An exposed phenylalanine, set on a helix among histidines and arginines, marks the site addressed here on a BolA family transcriptional regulator. The binder is a helical miniprotein of 88 residues. All structures and binding outcomes described below are computed, and none has been measured.

Target sequence: MSSAPNPRVALIQAALQGLAPVSLDVVDESHKHAGHEGARDGRGHFAVDIVSEVFAGLAPLARHRRVFAAVGSLMQTDIHALSIKARTPAEAGL

Starting binder sequence: NPALEGETPQERLWEIRGFDADLASALEIFTEANPGGATDRQARRLLRSLWRMARKAARDYPGIITPRVAERVVRKHERYLRAWRAAQ

Folding the sequences together gives this model.
């Protein structure tokens, strides 16, 4: 099986390009959260590790809100839960 | 109304679900690292880690990850841990 991202991962990756990331990793973690009620409704669990200068000066909640806004309607249609690690390049050692 | 700028009900839900997912991931890592089961000491260590994560979330997401929310979510994962251990 190839390492190509599944359709939902690709959609999230595309949406997050709006935050001008210098580094972006999106992982489907739905299989790791089996038994959670949300995972059984057909929506997935995803983890995002995003590095972008747009987070400079933002507190953690504000960073998450930027990510939610960029992801947009996927939060209602495809995503049950989103784990977010949002750093500036300086914070990521870049 | 800019004076009411804060998180919406949806944003609060998404934060709580993210917190829940973070704890679920920590539990998954723990169970994968202990395929034969866990001692009481190991289980207590994981629970201390889950509470540490909850305190950080309360600092980072004030008014959303309240003590009541944190307790509810941590206790949910404690129940999953107990069920997993009982099945070993």
């Amino acid at each position: 099986m190839s390492s190509a991202p599944n359709p939902r991962v690709a959609l999230i990756q595309a949406a997050l390009q709006g935050l001008a990331p210098v580094s972006l990793d999106v992982v489907d973690e739905s299989h790791k959260h089996a038994g959670h009620e949300g995972a059984r409704d057909g929506r997935g669990h995803f983890a995002v590790d995003i590095v972008s200068e747009v987070f400079a000066g933002l507190a953690p909640l504000a960073r998450h809100r930027r990510v939610f806004a960029a992801v947009g309607s996927l939060m209602q249609t495809d995503i049950h839960a989103l784990s977010i690690k949002a750093r500036t390049p300086a914070e990521a050692g870049l | 109304n800019p004076a009411l700028e804060g998180e919406t009900p949806q944003e609060r839900l998404w934060e709580i679900r993210g917190f829940d997912a973070d704890l679920a991931s920590a539990l998954e890592i723990f169970t994968e690292a202990n395929p034969g089961g866990a001692t009481d000491r190991q289980a207590r260590r994981l629970l201390r880690s889950l509470w540490r994560m909850a305190r950080k979330a309360a600092r980072d997401y004030p008014g959303i990850i309240t003590p009541r929310v944190a307790e509810r979510v941590v206790r949910k994962h404690e129940r999953y841990l107990r069920a997993w251990r009982a099945a070993q």

Each variant is made from, and compared with, the best design so far, called the template. The starting binder is the first template.

## Variant 1: E11D

E11D, in the binder's first helix, is expected to reduce affinity sharply. E11 forms a salt bridge with target R65, whereas the variant cannot be placed on the target with confidence. Aspartate keeps the charge but is one methylene shorter, so it may not reach the arginine.

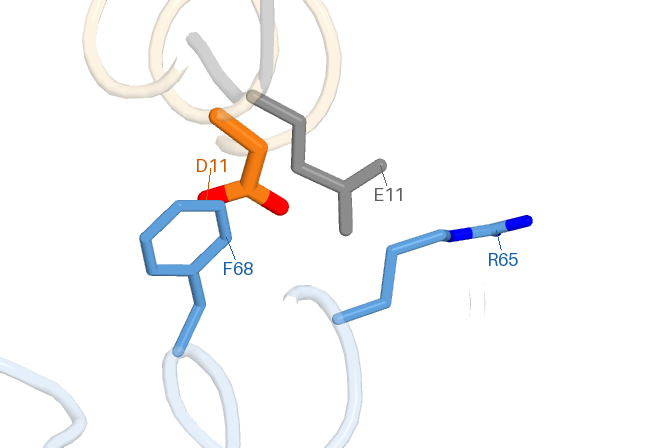
E11D overlaid on the template's pose, with the old side chain in gray, the new one in orange and target R65 and F68 in blue. In every panel, a dashed line is a polar contact in that particular model; a bond that most other predictions lack is treated as absent in the text.

## Variant 2: E15F and Y61N

Together, E15F and Y61N are predicted to be highly damaging. Binder E15, in the first helix, lies against target L61, H64 and F68, while binder Y61, in a loop, covers target P60, L61 and H64. Both hydrogen-bond to H64. The variant has no reliable binding mode, and either crowding by phenylalanine or loss of the tyrosine ring could be responsible.

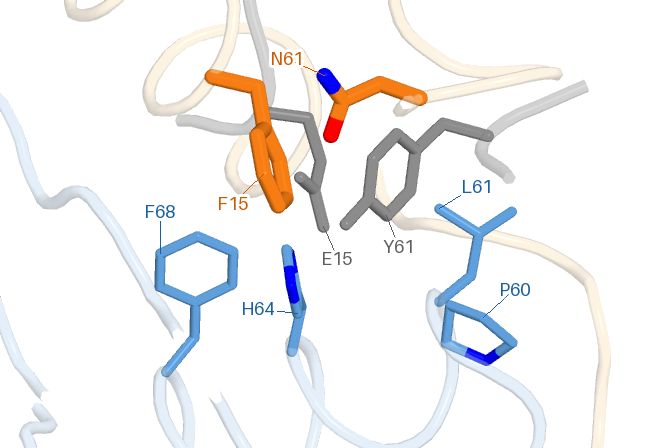
E15F and Y61N beside target P60, L61, H64 and F68.

## Variant 3: E7D and D22E

Combining E7D with D22E is predicted to impair binding severely. The binder's loop residue E7 only grazes target L61 and R65, while D22, in the first helix, hydrogen-bonds to target S83. Lengthening D22 might misalign that bond, but the variant's placement is uncertain and the two effects cannot be separated.

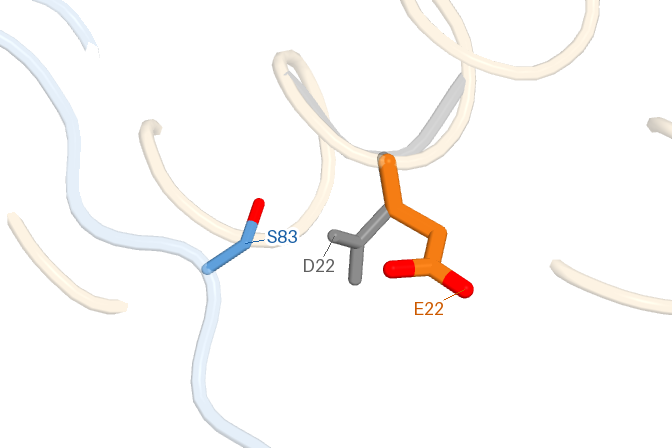
D22E overlaid on the template's pose near target S83.

## Variant 4: Y61F

Y61F is expected to enhance affinity. The ring still meets target P60, L61 and H64, although the hydrogen bond to H64 disappears with the hydroxyl, and binder A24 loses contact with target H36. This largely nonpolar patch seems to need the ring more than the hydroxyl, whose bond may not repay the cost of shedding water. Y61F enters the template.

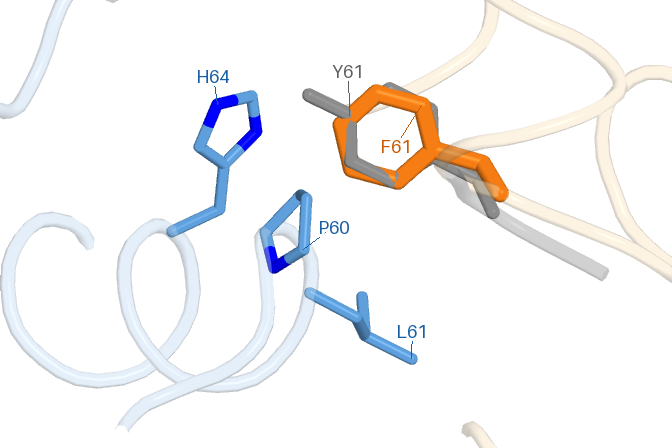
Y61F beside target P60, L61 and H64.

## Variant 5: E11D

On the template carrying F61, E11D is predicted to be very damaging. Here binder E11 both rests against target R65 and pairs with its charge, and shortening it again leaves no dependable complex. The same result in two backgrounds suggests that reach matters even when charge is preserved.

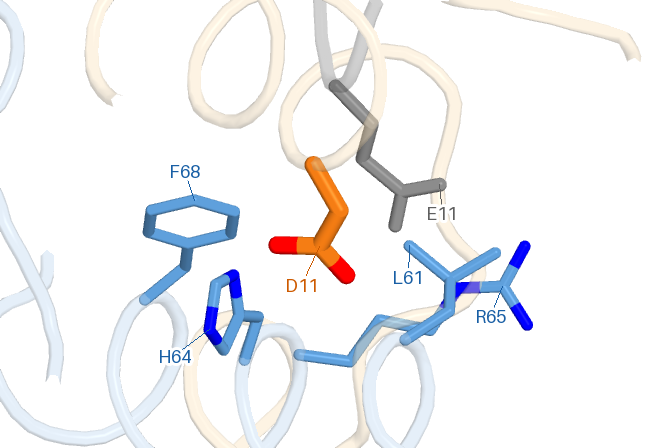
E11D overlaid on the template's pose near target L61, H64, R65 and F68.

## Variant 6: W14Y

W14Y, in the first helix, is predicted to impair binding. Tyrosine retains the contacts with target F68 and M75 and adds a hydrogen bond to target Q76, while binder A24 gains contact with target H33. The larger indole probably covers this hydrophobic surface more fully, a benefit the added bond does not replace. W14 stays.

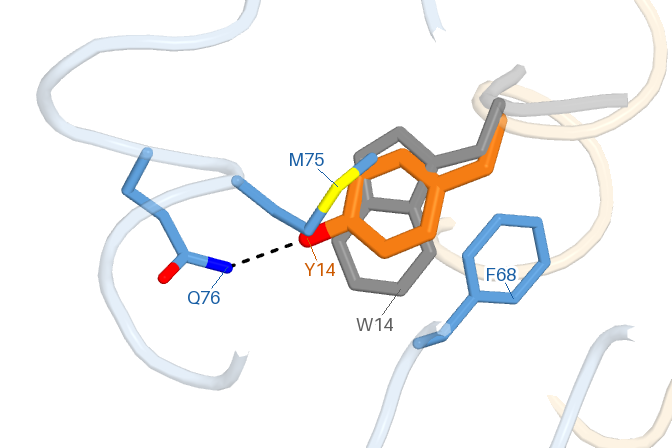
W14Y beside target F68, M75 and Q76.

## Variant 7: R17K

With R17K, affinity is expected to be greatly reduced. R17 extends from the binder's first helix onto target H80 and A81, despite the like charge of target R43 nearby. The lysine variant finds no convincing position on the target. Since the charge is unchanged, arginine's reach or its flat guanidinium group may be what counts.

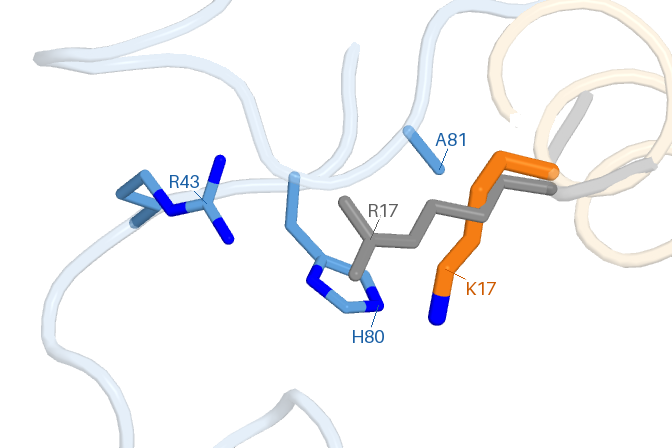
R17K overlaid on the template's pose near target R43, H80 and A81.

## Variant 8: D60E

D60E, in the second helix, is predicted to be tolerated, leaving binding about the same. Either acid rests on target P60, a contact that appears indifferent to the extra methylene. Binder Y80 loses contact with target H36 at no evident cost. The template keeps D60.

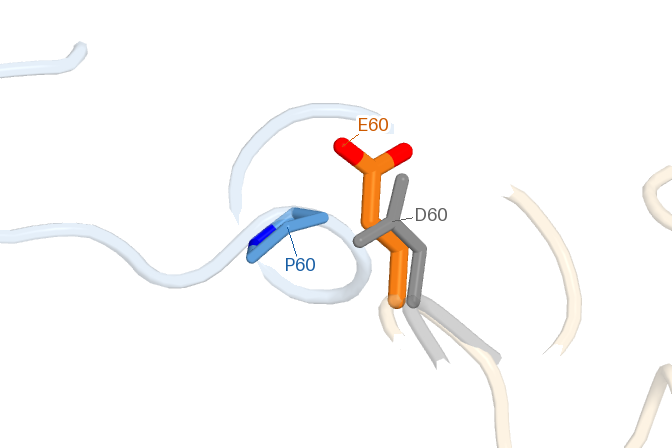
D60E beside target P60.

## Variant 9: W14Y and R17Q

Pairing W14Y with R17Q is predicted to impair binding heavily. The changes alter the side chains covering target F68 and M75 and target H80 and A81, respectively, and no trustworthy complex emerges. W14Y alone has a milder predicted cost, which suggests that glutamine adds to the damage as a poor substitute for arginine.

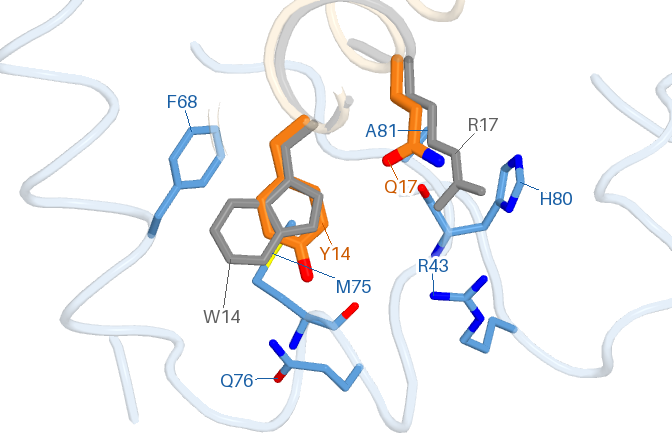
W14Y and R17Q overlaid on the template's pose near target R43, F68, M75, Q76, H80 and A81.

## Variant 10: E28Y

E28Y, in the first helix, is expected to reduce affinity substantially. Binder E28 lies along target K32, where a flexible acid is a natural neighbour for lysine. A bulky neutral ring may fit poorly there, although the variant's pose is too uncertain to show this.

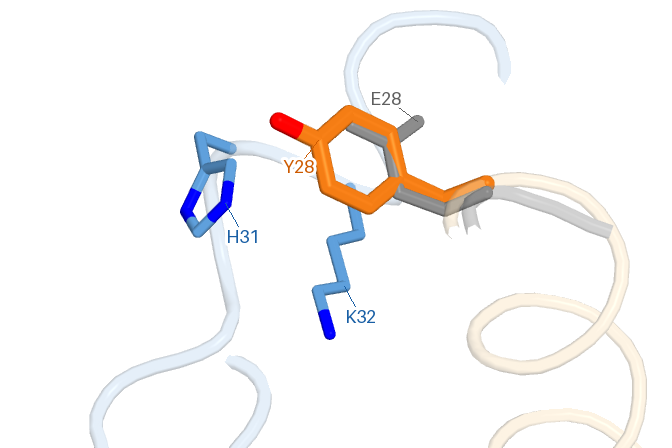
E28Y overlaid on the template's pose near target H31 and K32.

## Variant 11: A21Y

The first-helix change A21Y is predicted to be damaging. Alanine sits just within reach of target H33, H45 and A81. Tyrosine presses against target E29, H45 and A81 and hydrogen-bonds to the E29 backbone. However, binder E15 loses target L61, and binder Y80 loses target H36. The ring may gain its local contacts by shifting the rest of the binder, and it is not kept.

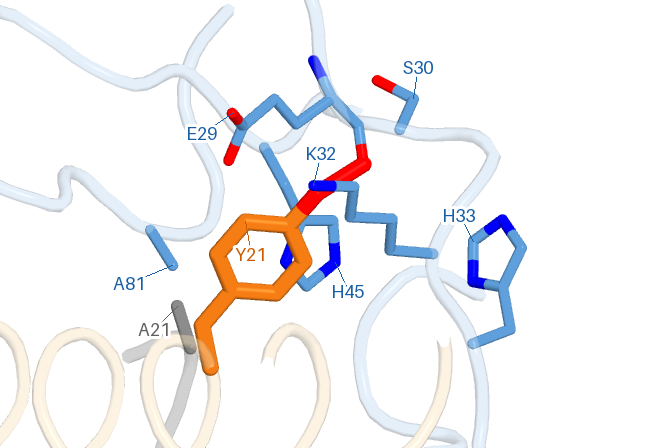
A21Y beside target E29, S30, K32, H33, H45 and A81.

## Variant 12: E15K

For E15K, the prediction is severely impaired binding. Binder E15 contacts target L61, H64 and F68 and hydrogen-bonds to H64, but the lysine variant cannot be positioned reliably. A positive charge is plausibly unwelcome on this partly hydrophobic helix, which also carries target R65.

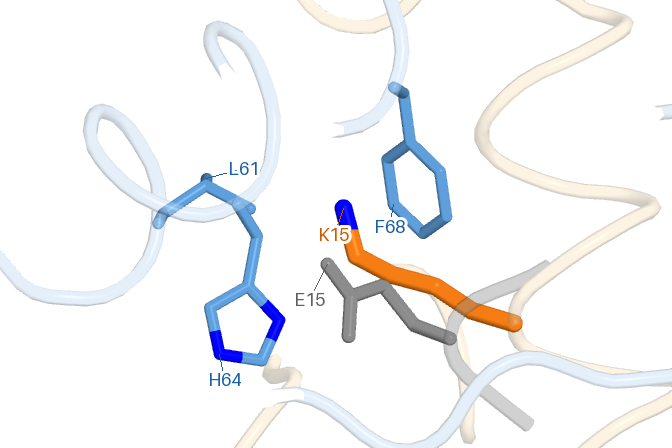
E15K beside target L61, H64 and F68.

## Variant 13: R17D

R17D is expected to reduce affinity drastically. Reversing the charge should relieve any repulsion from target R43, yet no well-defined complex results. Aspartate is probably too short to replace arginine against target H80 and A81. As with lysine and glutamine, the loss of arginine's shape seems to outweigh any effect of charge.

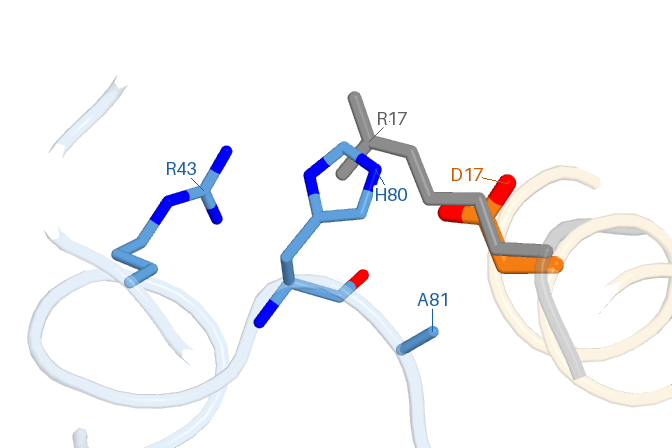
R17D overlaid on the template's pose near target R43, H80 and A81.

## Variant 14: S25Q

S25Q, in the first helix, is predicted to be strongly damaging. Binder S25 only brushes target E29, and the variant's binding mode is unresolved, so the contacts do not explain the result. There may be too little room for glutamine.

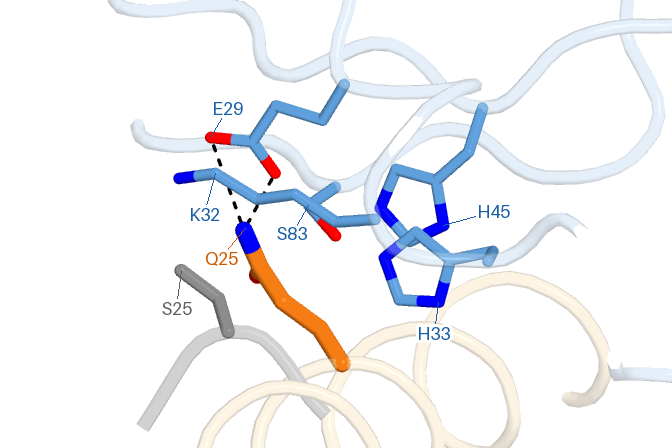
S25Q beside target E29, K32, H33, H45 and S83.

## Variant 15: D22G

D22G is predicted to impair binding greatly. It removes the side chain that hydrogen-bonds to target S83, and the binder is no longer placed with confidence. Glycine may also loosen the helix. Together with the variant containing D22E, this is consistent with a need for aspartate's particular geometry.

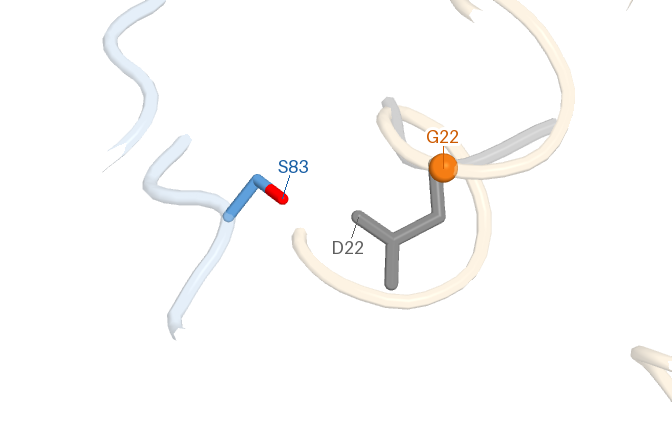
D22G overlaid on the template's pose near target S83.

## Variant 16: E15I

E15I is predicted to be advantageous. Isoleucine keeps the contact with target F68 but gives up target L61 and H64, including the hydrogen bond. Binder I64 also loses target L61, and binder Y80 loses target H36, so the contacts alone do not explain the gain. A compact nonpolar side chain may suit F68 better than glutamate or lysine does, without the bulk of phenylalanine. E15I joins Y61F in the template.

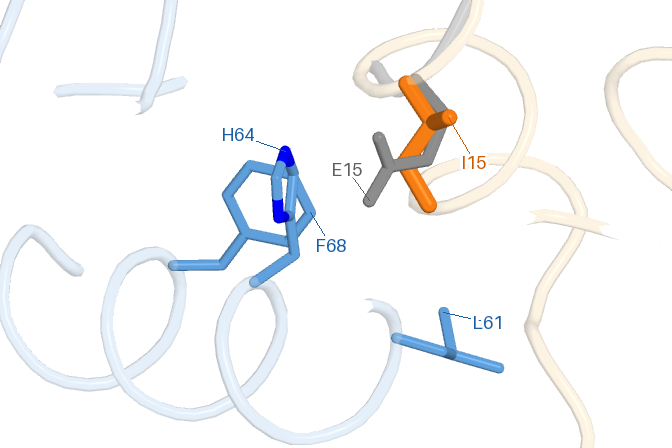
E15I beside target L61, H64 and F68.

## Variant 17: E7V and I29D

E7V and I29D together are expected to enhance affinity. Where binder E7 scarcely reaches target L61, valine settles against both L61 and R65. Binder I29, in the first helix, has no stable target contact, whereas aspartate forms a salt bridge with target K32. Binder S25 also gains hydrogen bonds to target E29 and K32. Both the nonpolar packing and the polar network could contribute, and neither change is tested alone. Both are carried forward.

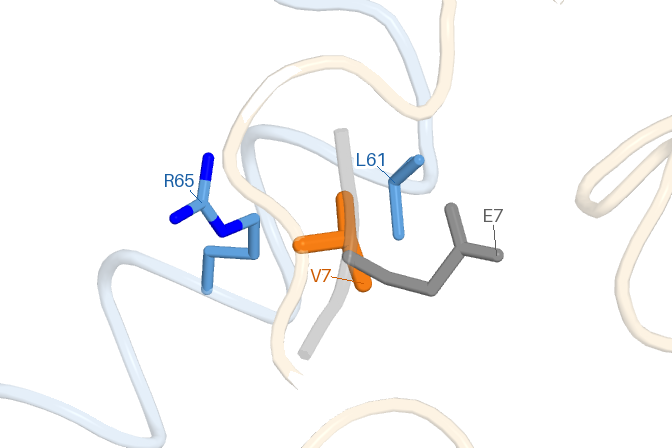
E7V beside target L61 and R65.

## The resulting design and the target's preferences

The best design is variant 17, which carries E7V, E15I, I29D and Y61F. It is predicted to bind far better than the starting binder, with a confidently modelled interface.

Final binder sequence: NPALEGVTPQERLWIIRGFDADLASALEDFTEANPGGATDRQARRLLRSLWRMARKAARDFPGIITPRVAERVVRKHERYLRAWRAAQ

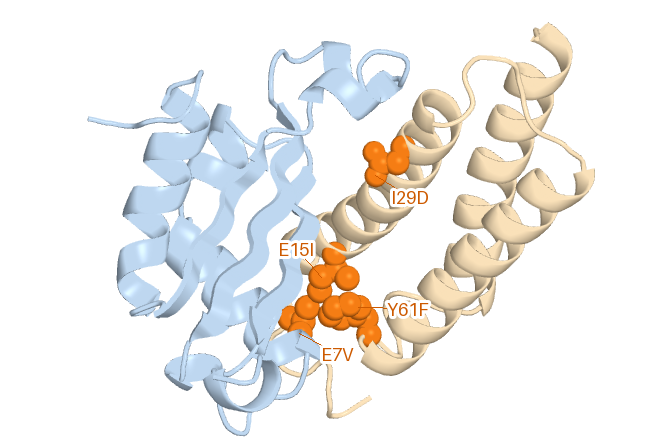
The final complex, with the target in pale blue, the binder in pale orange and the side chains that differ from the start as orange spheres.

The predictions favor a binder that covers the target's hydrophobic surface with well-fitted nonpolar side chains. On the first helix, this means a large aromatic, W14, against target F68 and M75, and a compact aliphatic, I15, against F68. From the loops, binder F61 covers target P60, L61 and H64, while binder V7 and I64 also meet target L61.

Around this patch, the favored polar residues have specific lengths and shapes. Binder E11 reaches target R65, and binder D22 hydrogen-bonds to target S83. Binder R17 lies on target H80 and A81 and bonds to the H80 backbone. Binder S25, E28 and D29 give target K32 a small hydroxyl and acidic neighbours, while binder position 60 accepts either acid.

The predictions argue against shortening E11, replacing R17, shrinking W14 or removing the D22 side chain. They also disfavor lysine at binder position 15 and added bulk at positions 21, 25 and 28. On this target, they tend to reward side chains that fit the local surface over those that simply add a hydrogen bond.